# Exploring a nanobody interface with the repressor AseR

Our target was AseR, a helix-turn-helix transcriptional repressor. The site was a helical surface, where a segment near the N-terminus and another near the C-terminus mix charged and hydrophobic side chains.

Target sequence: MGITKTEHFTEEQNELAILAKAIGHPARIAIIQHLIKVNSCICGDIVNELPLSQPTVSQHLKELKNAGLIKGNFEGNAICYCLNEEGFDKIKGFFEHINIYLENKKTQCC

Starting nanobody: QVQLVESGGGLVQAGGSLRLSCAASGSIDRIVISGWYRQAPGKQRELVAVINILGLTQYADSVEGRSTISSDNAKNTVYLQLSSLKPEDTAVYYCNALIRLRDGGGKLQHYWGQGTQVTVSS

Here is the predicted structure of the unmutated complex.
């Protein structure tokens, strides 16, 4: 089989689910919005912008990084996080796929 | 600048098969989603199949079970295999893709190919 996470689903379905799960938390949405707002990578400043403890923010950053939605880069001894364009392009592809279906569907069952 | 070039069209007998190719050239970072559309004389352009960057696919009802869309991301090429061809499949087939450019500030833009004629004789 080639499915690394769930035997009943395709590798593509499982990869998309990892991406969607990573977005599906208010704290992680807030982190993404902050990265957009500052238009840059963040090295430690995010904690002051969120009503969350440092260990909690660190865990959310790890979740986003492990899913491929942010990248960690070293600048000196600090880890800086940036949005990962490729990860968001994967999400964009799925939503564009849905949009193409909806725009071309002729069935009126709903 | 990015160009999509279709190939593989032609004249084929009913019941036959064709493999269409769409090669993207230029400064391409990645193809986010791509697909095939077709337009028969006197008809509106219609969707045939789509495939996204993750490999998820969808097919129009008219070709479901008779077509396979696939991609080779290393070659920036999208393929459409059509089988059990019918005269109703006669059309100009167009490739479309949403592409992240490597140059030009990393813009995300749609592109269309020029089209390739498929003619299915009875």
């Amino acid at each position: 089989m080639g499915i690394t996470k769930t035997e009943h689903f395709t590798e593509e379905q499982n990869e998309l689910a990892i991406l969607a799960k990573a977005i599906g938390h208010p704290a992680r949405i807030a982190i993404i919005q902050h990265l957009i707002k500052v238009n840059s990578c963040i090295c430690g400043d995010i904690v002051n912008e969120l009503p969350l403890s440092q260990p909690t923010v660190s865990q959310h950053l790890k979740e986003l990084k492990n899913a491929g939605l942010i990248k960690g880069n070293f600048e000196g001894n600090a880890i800086c996080y940036c949005l990962n364009e490729e990860g968001f392009d994967k999400i964009k592809g799925f939503f564009e796929h849905i949009n193409i279906y909806l725009e071309n569907k002729k069935t009126q069952c709903c | 600048q990015v160009q999509l070039v279709e190939s593989g069209g032609g004249l084929v007998q009913a019941g036959g098969s064709l493999r269409l190719s769409c090669a993207a050239s230029g400064s391409i970072d990645r193809i986010v989603i791509s697909g095939w559309y077709r337009q028969a004389p006197g008809k509106q352009r219609e969707l045939v199949a789509v495939i996204n960057i993750l490999g998820l696919t969808q097919y129009a009802d008219s070709v479901e079970g008779r077509s396979t869309i696939s991609s080779d991301n290393a070659k920036n090429t999208v393929y459409l295999q059509l089988s059990s061809l019918k005269p109703e499949d006669t059309a100009v087939y167009y490739c479309n893709a949403l592409i992240r450019l490597r140059d030009g500030g990393g813009k995300l833009q749609h592109y269309w190919g020029q089209g390739t004629q498929v003619t299915v004789s009875s």

Nothing was measured in a lab: every structure was predicted, and every effect was judged from the computed interface. Numbering runs sequentially along each chain, without an antibody scheme.

At the outset, the nanobody's CDR1 and CDR3 faced the target's Glu85, Asp89 and Lys92, while CDR2 reached from target Glu12 across to His97 and Tyr101. Each mutant was built on the best design so far, the incumbent, and compared with it. All changes were in the nanobody.

## 1. D29L

D29L, in CDR1, left predicted affinity about the same. Asp29 had sat near the like charge of target Glu85, which leucine only grazed. The binder's His110 also gained a hydrogen bond to target Glu96. Any relief from repulsion apparently counted for little, and we kept the starting design.

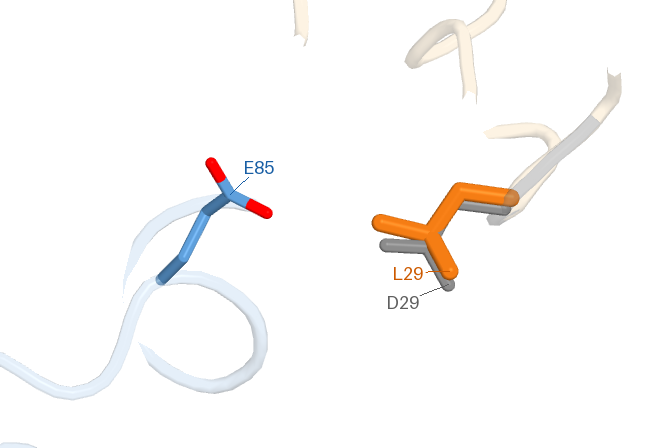
D29L beside Glu85, with the old side chain gray, the new one orange and target residues blue. Throughout, dashed lines are the polar contacts of just the one model drawn; the description keeps to bonds found in a majority of the models.

## 2. V32F

V32F, also in CDR1, was predicted to destabilize the complex. Phenylalanine lay against target Asp89 and Lys92, as valine had. Although contacts formed elsewhere, including a hydrogen bond to target His97, the binder's Arg30 lost its salt bridge to target Glu85. The bulky ring may have disturbed its neighbors.

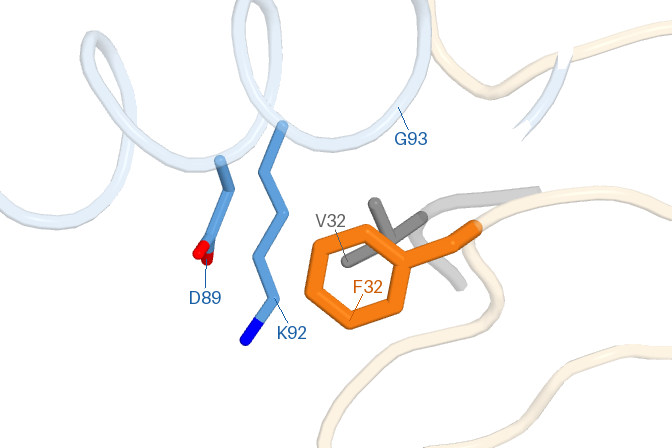
V32F with target Asp89, Lys92 and Gly93.

## 3. V32Y

V32Y was expected to reduce affinity sharply. The pose shifted, with tyrosine meeting target Asp89 and Lys90 instead of Asp89 and Lys92, and the binder's Arg30 let go of target Glu85 and Glu86. Taken with phenylalanine, this suggested too little room for an aromatic ring.

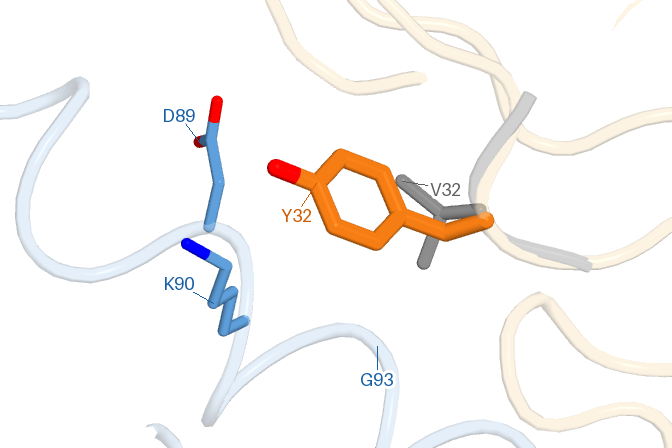
V32Y with target Asp89, Lys90 and Gly93, the old binder overlaid on the new pose.

## 4. R30K

For R30K, in CDR1, the predicted effect was strongly negative. Arginine had formed salt bridges with target Glu85 and Asp89 and rested against Glu86. Lysine kept the charge, yet the mutant could not be placed reliably. Positive charge alone evidently did not reproduce arginine's fit.

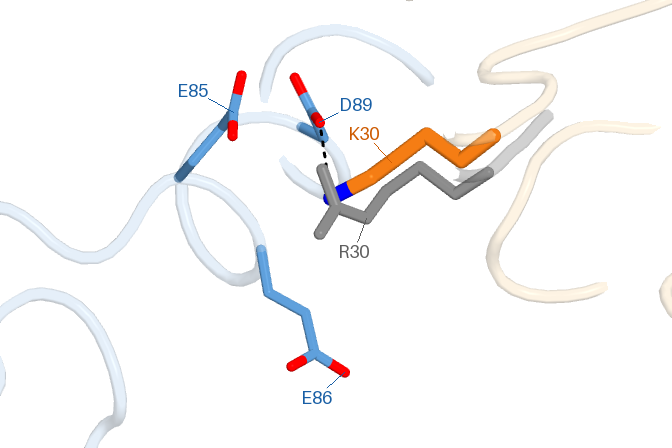
R30K with target Glu85, Glu86 and Asp89.

## 5. L54G

The L54G mutant, altered in CDR2, was predicted to bind more weakly. Leucine had nestled against target Glu15, Leu16 and Lys90, whereas glycine merely brushed Glu12. The binder also lost Arg30's bridge to target Glu85 and Asn52's contact with target Gly93. Removing the side chain probably cost a hydrophobic anchor.

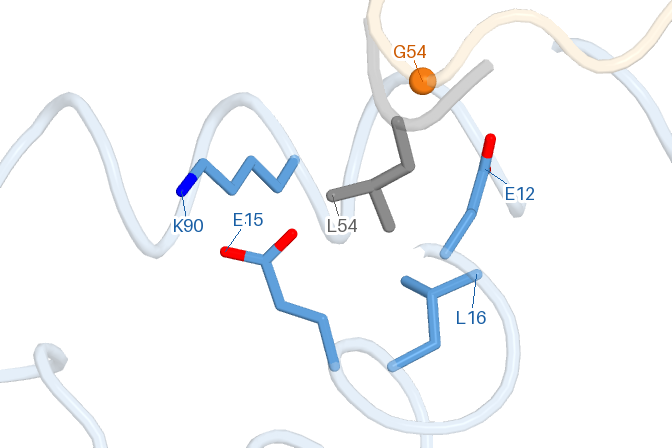
L54G with target Glu12, Glu15, Leu16 and Lys90.

## 6. R30T

R30T was predicted to destabilize the complex severely. Threonine is short and neutral, so it could not recreate the salt bridges to target Glu85 and Asp89. With no dependable pose to inspect, however, we could not tell whether that was the cause.

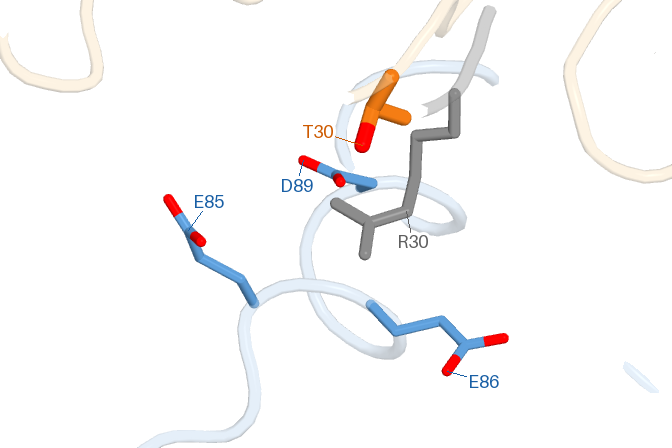
R30T with target Glu85, Glu86 and Asp89.

## 7. Q58M and H110Y

Together, Q58M in CDR2 and H110Y in CDR3 were expected to enhance affinity. Gln58 had hydrogen-bonded to target His97 and leaned on Tyr101. Methionine gave up the bond, but touched both rings and reached target Ile100, a good match for a flexible nonpolar chain.

His110 had hardly reached target Glu96, while the longer tyrosine lay against it and formed a hydrogen bond. The binder's Leu98 met that glutamate too. We could not divide the credit between the changes, and both went into the new incumbent.

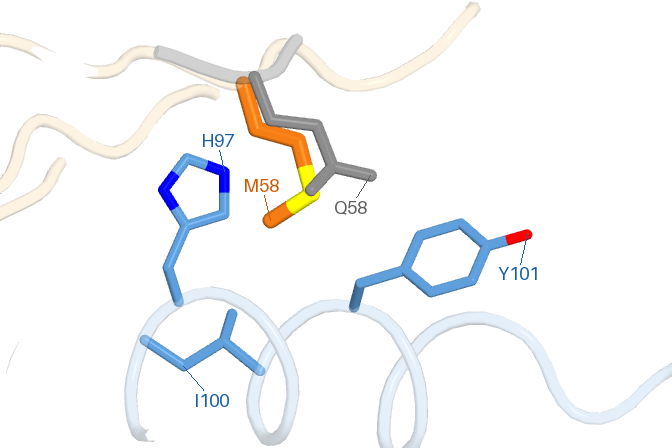
Q58M with target His97, Ile100 and Tyr101.

## 8. R30P and V32A

The mutant combining R30P and V32A was predicted to bind far more weakly. Proline lost arginine's salt bridges and only skimmed target Glu86. Alanine traded valine's packing on target Asp89 and Lys92 for glancing contact with Asp89 and Gly93. CDR1 seemed to have lost much of its grip, though either change could have been responsible.

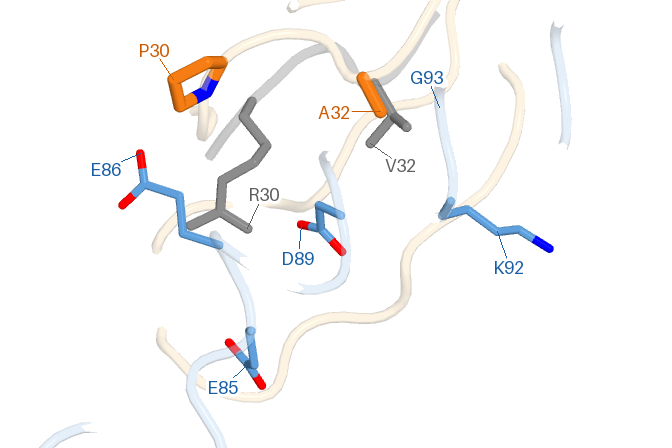
R30P and V32A with target Glu85, Glu86, Asp89, Lys92 and Gly93.

## 9. V32N and G106D

Pairing V32N with G106D, in CDR3, had a large negative predicted effect, and no credible pose emerged. Asparagine put a polar group where valine had met target Asp89 and Lys92. Aspartate added negative charge where glycine had just touched target Glu85. Either was a plausible culprit.

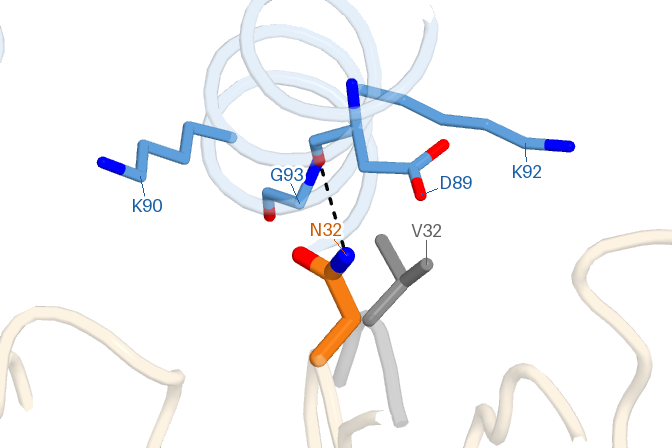
V32N with target Asp89, Lys90, Lys92 and Gly93.

## 10. R30V and L56M

R30V with L56M, in CDR2, made no clear difference to predicted affinity, so the incumbent stayed. Valine gave up the salt bridges but still rested on target Asp89. Methionine kept leucine's contacts with target Glu12 and Phe94 and added Leu16. The binder's Asn52 also hydrogen-bonded to the backbone of target Gly93.

A gain may have offset a loss. The contacts did not explain why valine was tolerated in this background when lysine and threonine had fared so poorly in the starting one.

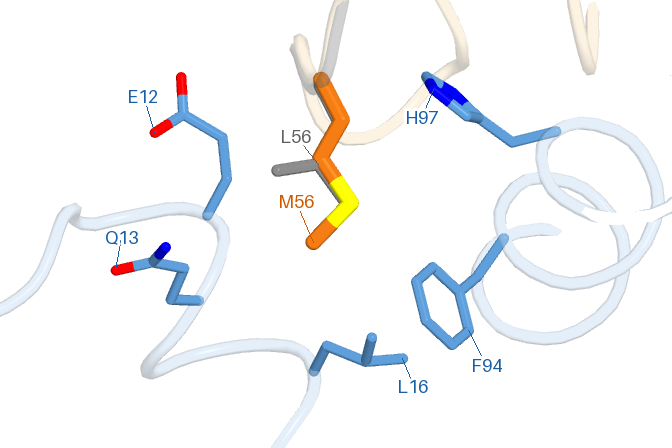
L56M with target Glu12, Leu16, Phe94 and His97.

## 11. L56Q

For L56Q, the predicted effect was neutral. Glutamine stayed against target Glu12 but lost leucine's contact with Phe94. The binder's Asn52 again bonded to the backbone of target Gly93, perhaps compensating. The position tolerated a polar side chain, but we retained leucine.

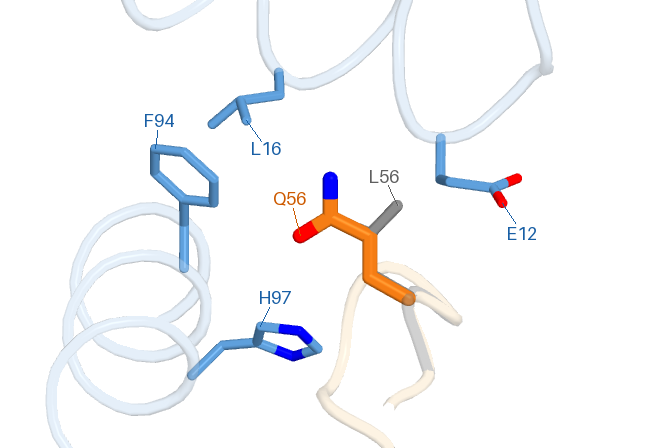
L56Q with target Glu12, Leu16, Phe94 and His97.

## 12. L54M and R100L

L54M plus R100L, in CDR3, was expected to reduce affinity greatly, and the binder's placement became uncertain. The first change replaced the branched leucine beside target Glu15, Leu16 and Lys90. The second removed salt bridges to target Glu85 and Asp89. Losing those was a reasonable suspect, but neither change was tried alone.

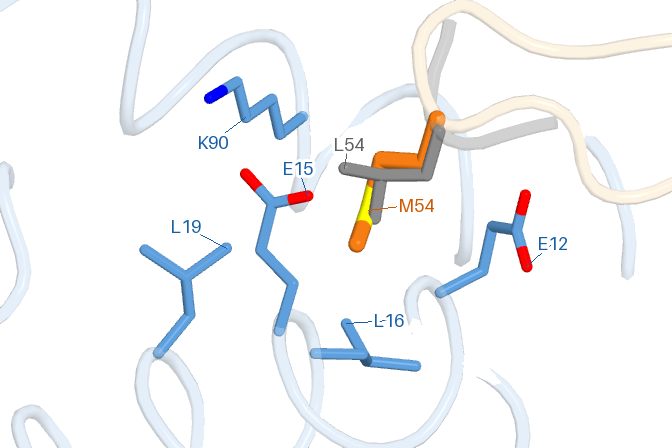
L54M with target Glu12, Glu15, Leu16, Leu19 and Lys90.

## 13. L56M

On its own, L56M was predicted to stabilize the complex, and this mutant became the incumbent. Methionine preserved the contacts with target Glu12 and Phe94 and extended to Leu16. Length and nonpolar character together seemed to matter, since glutamine had brought no gain. In hindsight, R30V had probably cancelled this benefit in mutant 10.

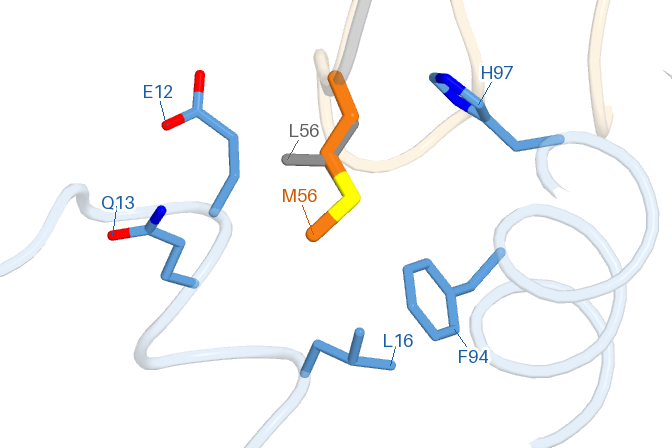
L56M with target Glu12, Gln13, Leu16, Phe94 and His97.

## 14. L54R

With L54R, the nanobody was predicted to bind much more weakly, and its pose was unreliable. Nearby target Glu15 might have welcomed a positive charge, but leucine had also touched target Leu16 and Lys90. A long, charged side chain probably suited neither that hydrophobic surface nor the neighboring lysine.

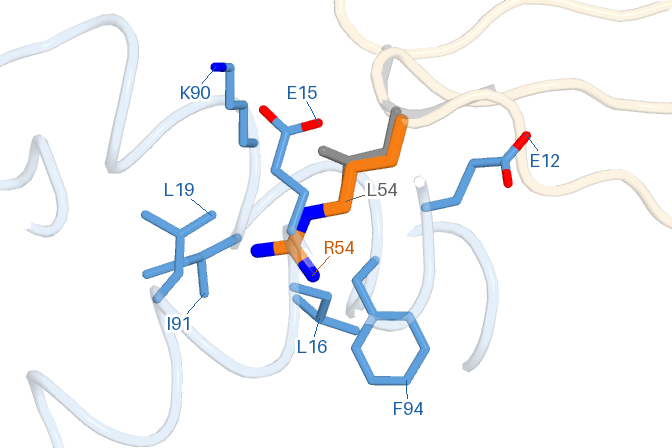
L54R overlaid on the earlier design's pose, with target Glu15, Leu16, Lys90 and Phe94.

## 15. V32I

V32I left the predicted stability of the complex essentially unchanged. Isoleucine sat against target Asp89 and Lys92 just as valine had, although the binder's Tyr110 lost its packing on target Glu96. A slightly larger branched chain apparently fitted without adding anything, so valine stayed.

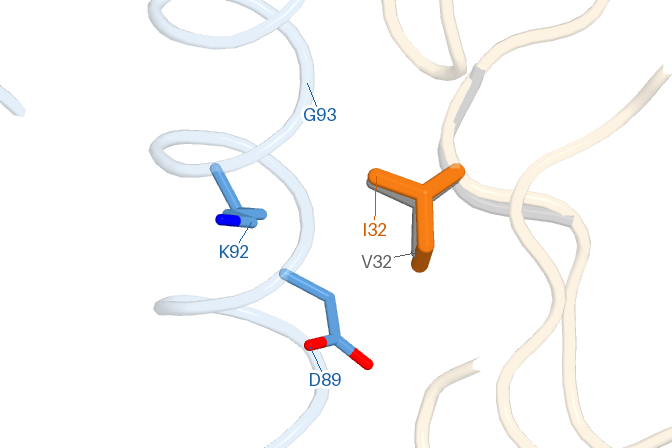
V32I with target Asp89, Lys92 and Gly93.

## 16. V32I and M58R

When V32I was combined with M58R, the predicted effect was negative. Isoleucine behaved as before, but arginine kept only target Tyr101, losing methionine's contacts with His97 and Ile100. The binder's framework Leu47 also parted from target Asn104. Because V32I alone had been neutral, M58R was the likely cause, perhaps by bringing charge to a largely nonpolar patch.

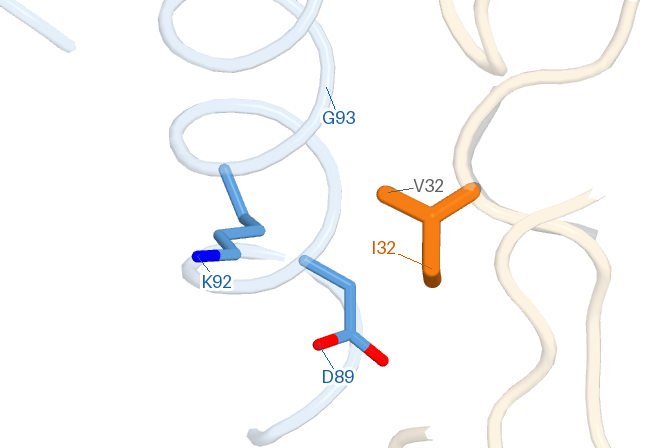
V32I with target Asp89, Lys92 and Gly93.

## What this target wants from a binder

The best design was mutant 13, carrying L56M, Q58M and H110Y. It had a confidently modelled interface and was predicted to bind far more tightly than the starting nanobody.

Final sequence: QVQLVESGGGLVQAGGSLRLSCAASGSIDRIVISGWYRQAPGKQRELVAVINILGMTMYADSVEGRSTISSDNAKNTVYLQLSSLKPEDTAVYYCNALIRLRDGGGKLQYYWGQGTQVTVSS

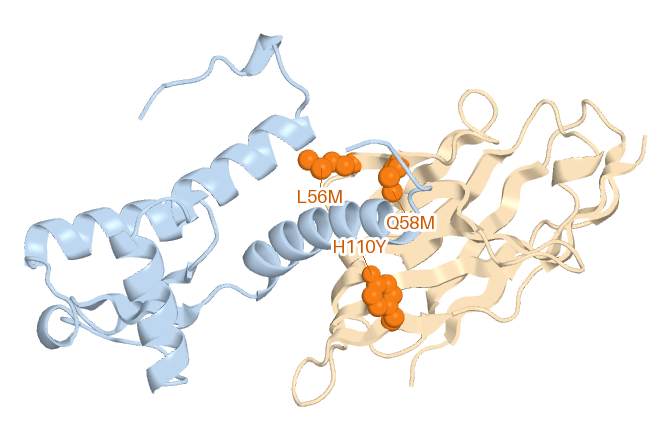
The final complex, with the target pale blue, the binder pale orange and side chains differing from the start as orange spheres.

The predictions favored nonpolar side chains in CDR2: leucine at 54 against target Leu16 and Lys90, methionine at 56 spanning target Leu16 and Phe94, and methionine at 58 over target His97, Ile100 and Tyr101. The binder's Ile33, Leu47 and Val50 also met target Ile100, though they were never varied.

On the acidic side, the favored design kept arginines at 30 and 100, paired with target Glu85 and Asp89, and tyrosine at 110, bonded to target Glu96. The evidence for positions 100 and 110 came only from paired changes. Position 32 suited a modest branched chain, valine or isoleucine.

The predictions argued against aromatic rings at 32, glycine or arginine at 54, lysine or threonine at 30, and probably arginine at 58. Overall, they favored preserving the salt bridges while extending packing over the target's hydrophobic surface.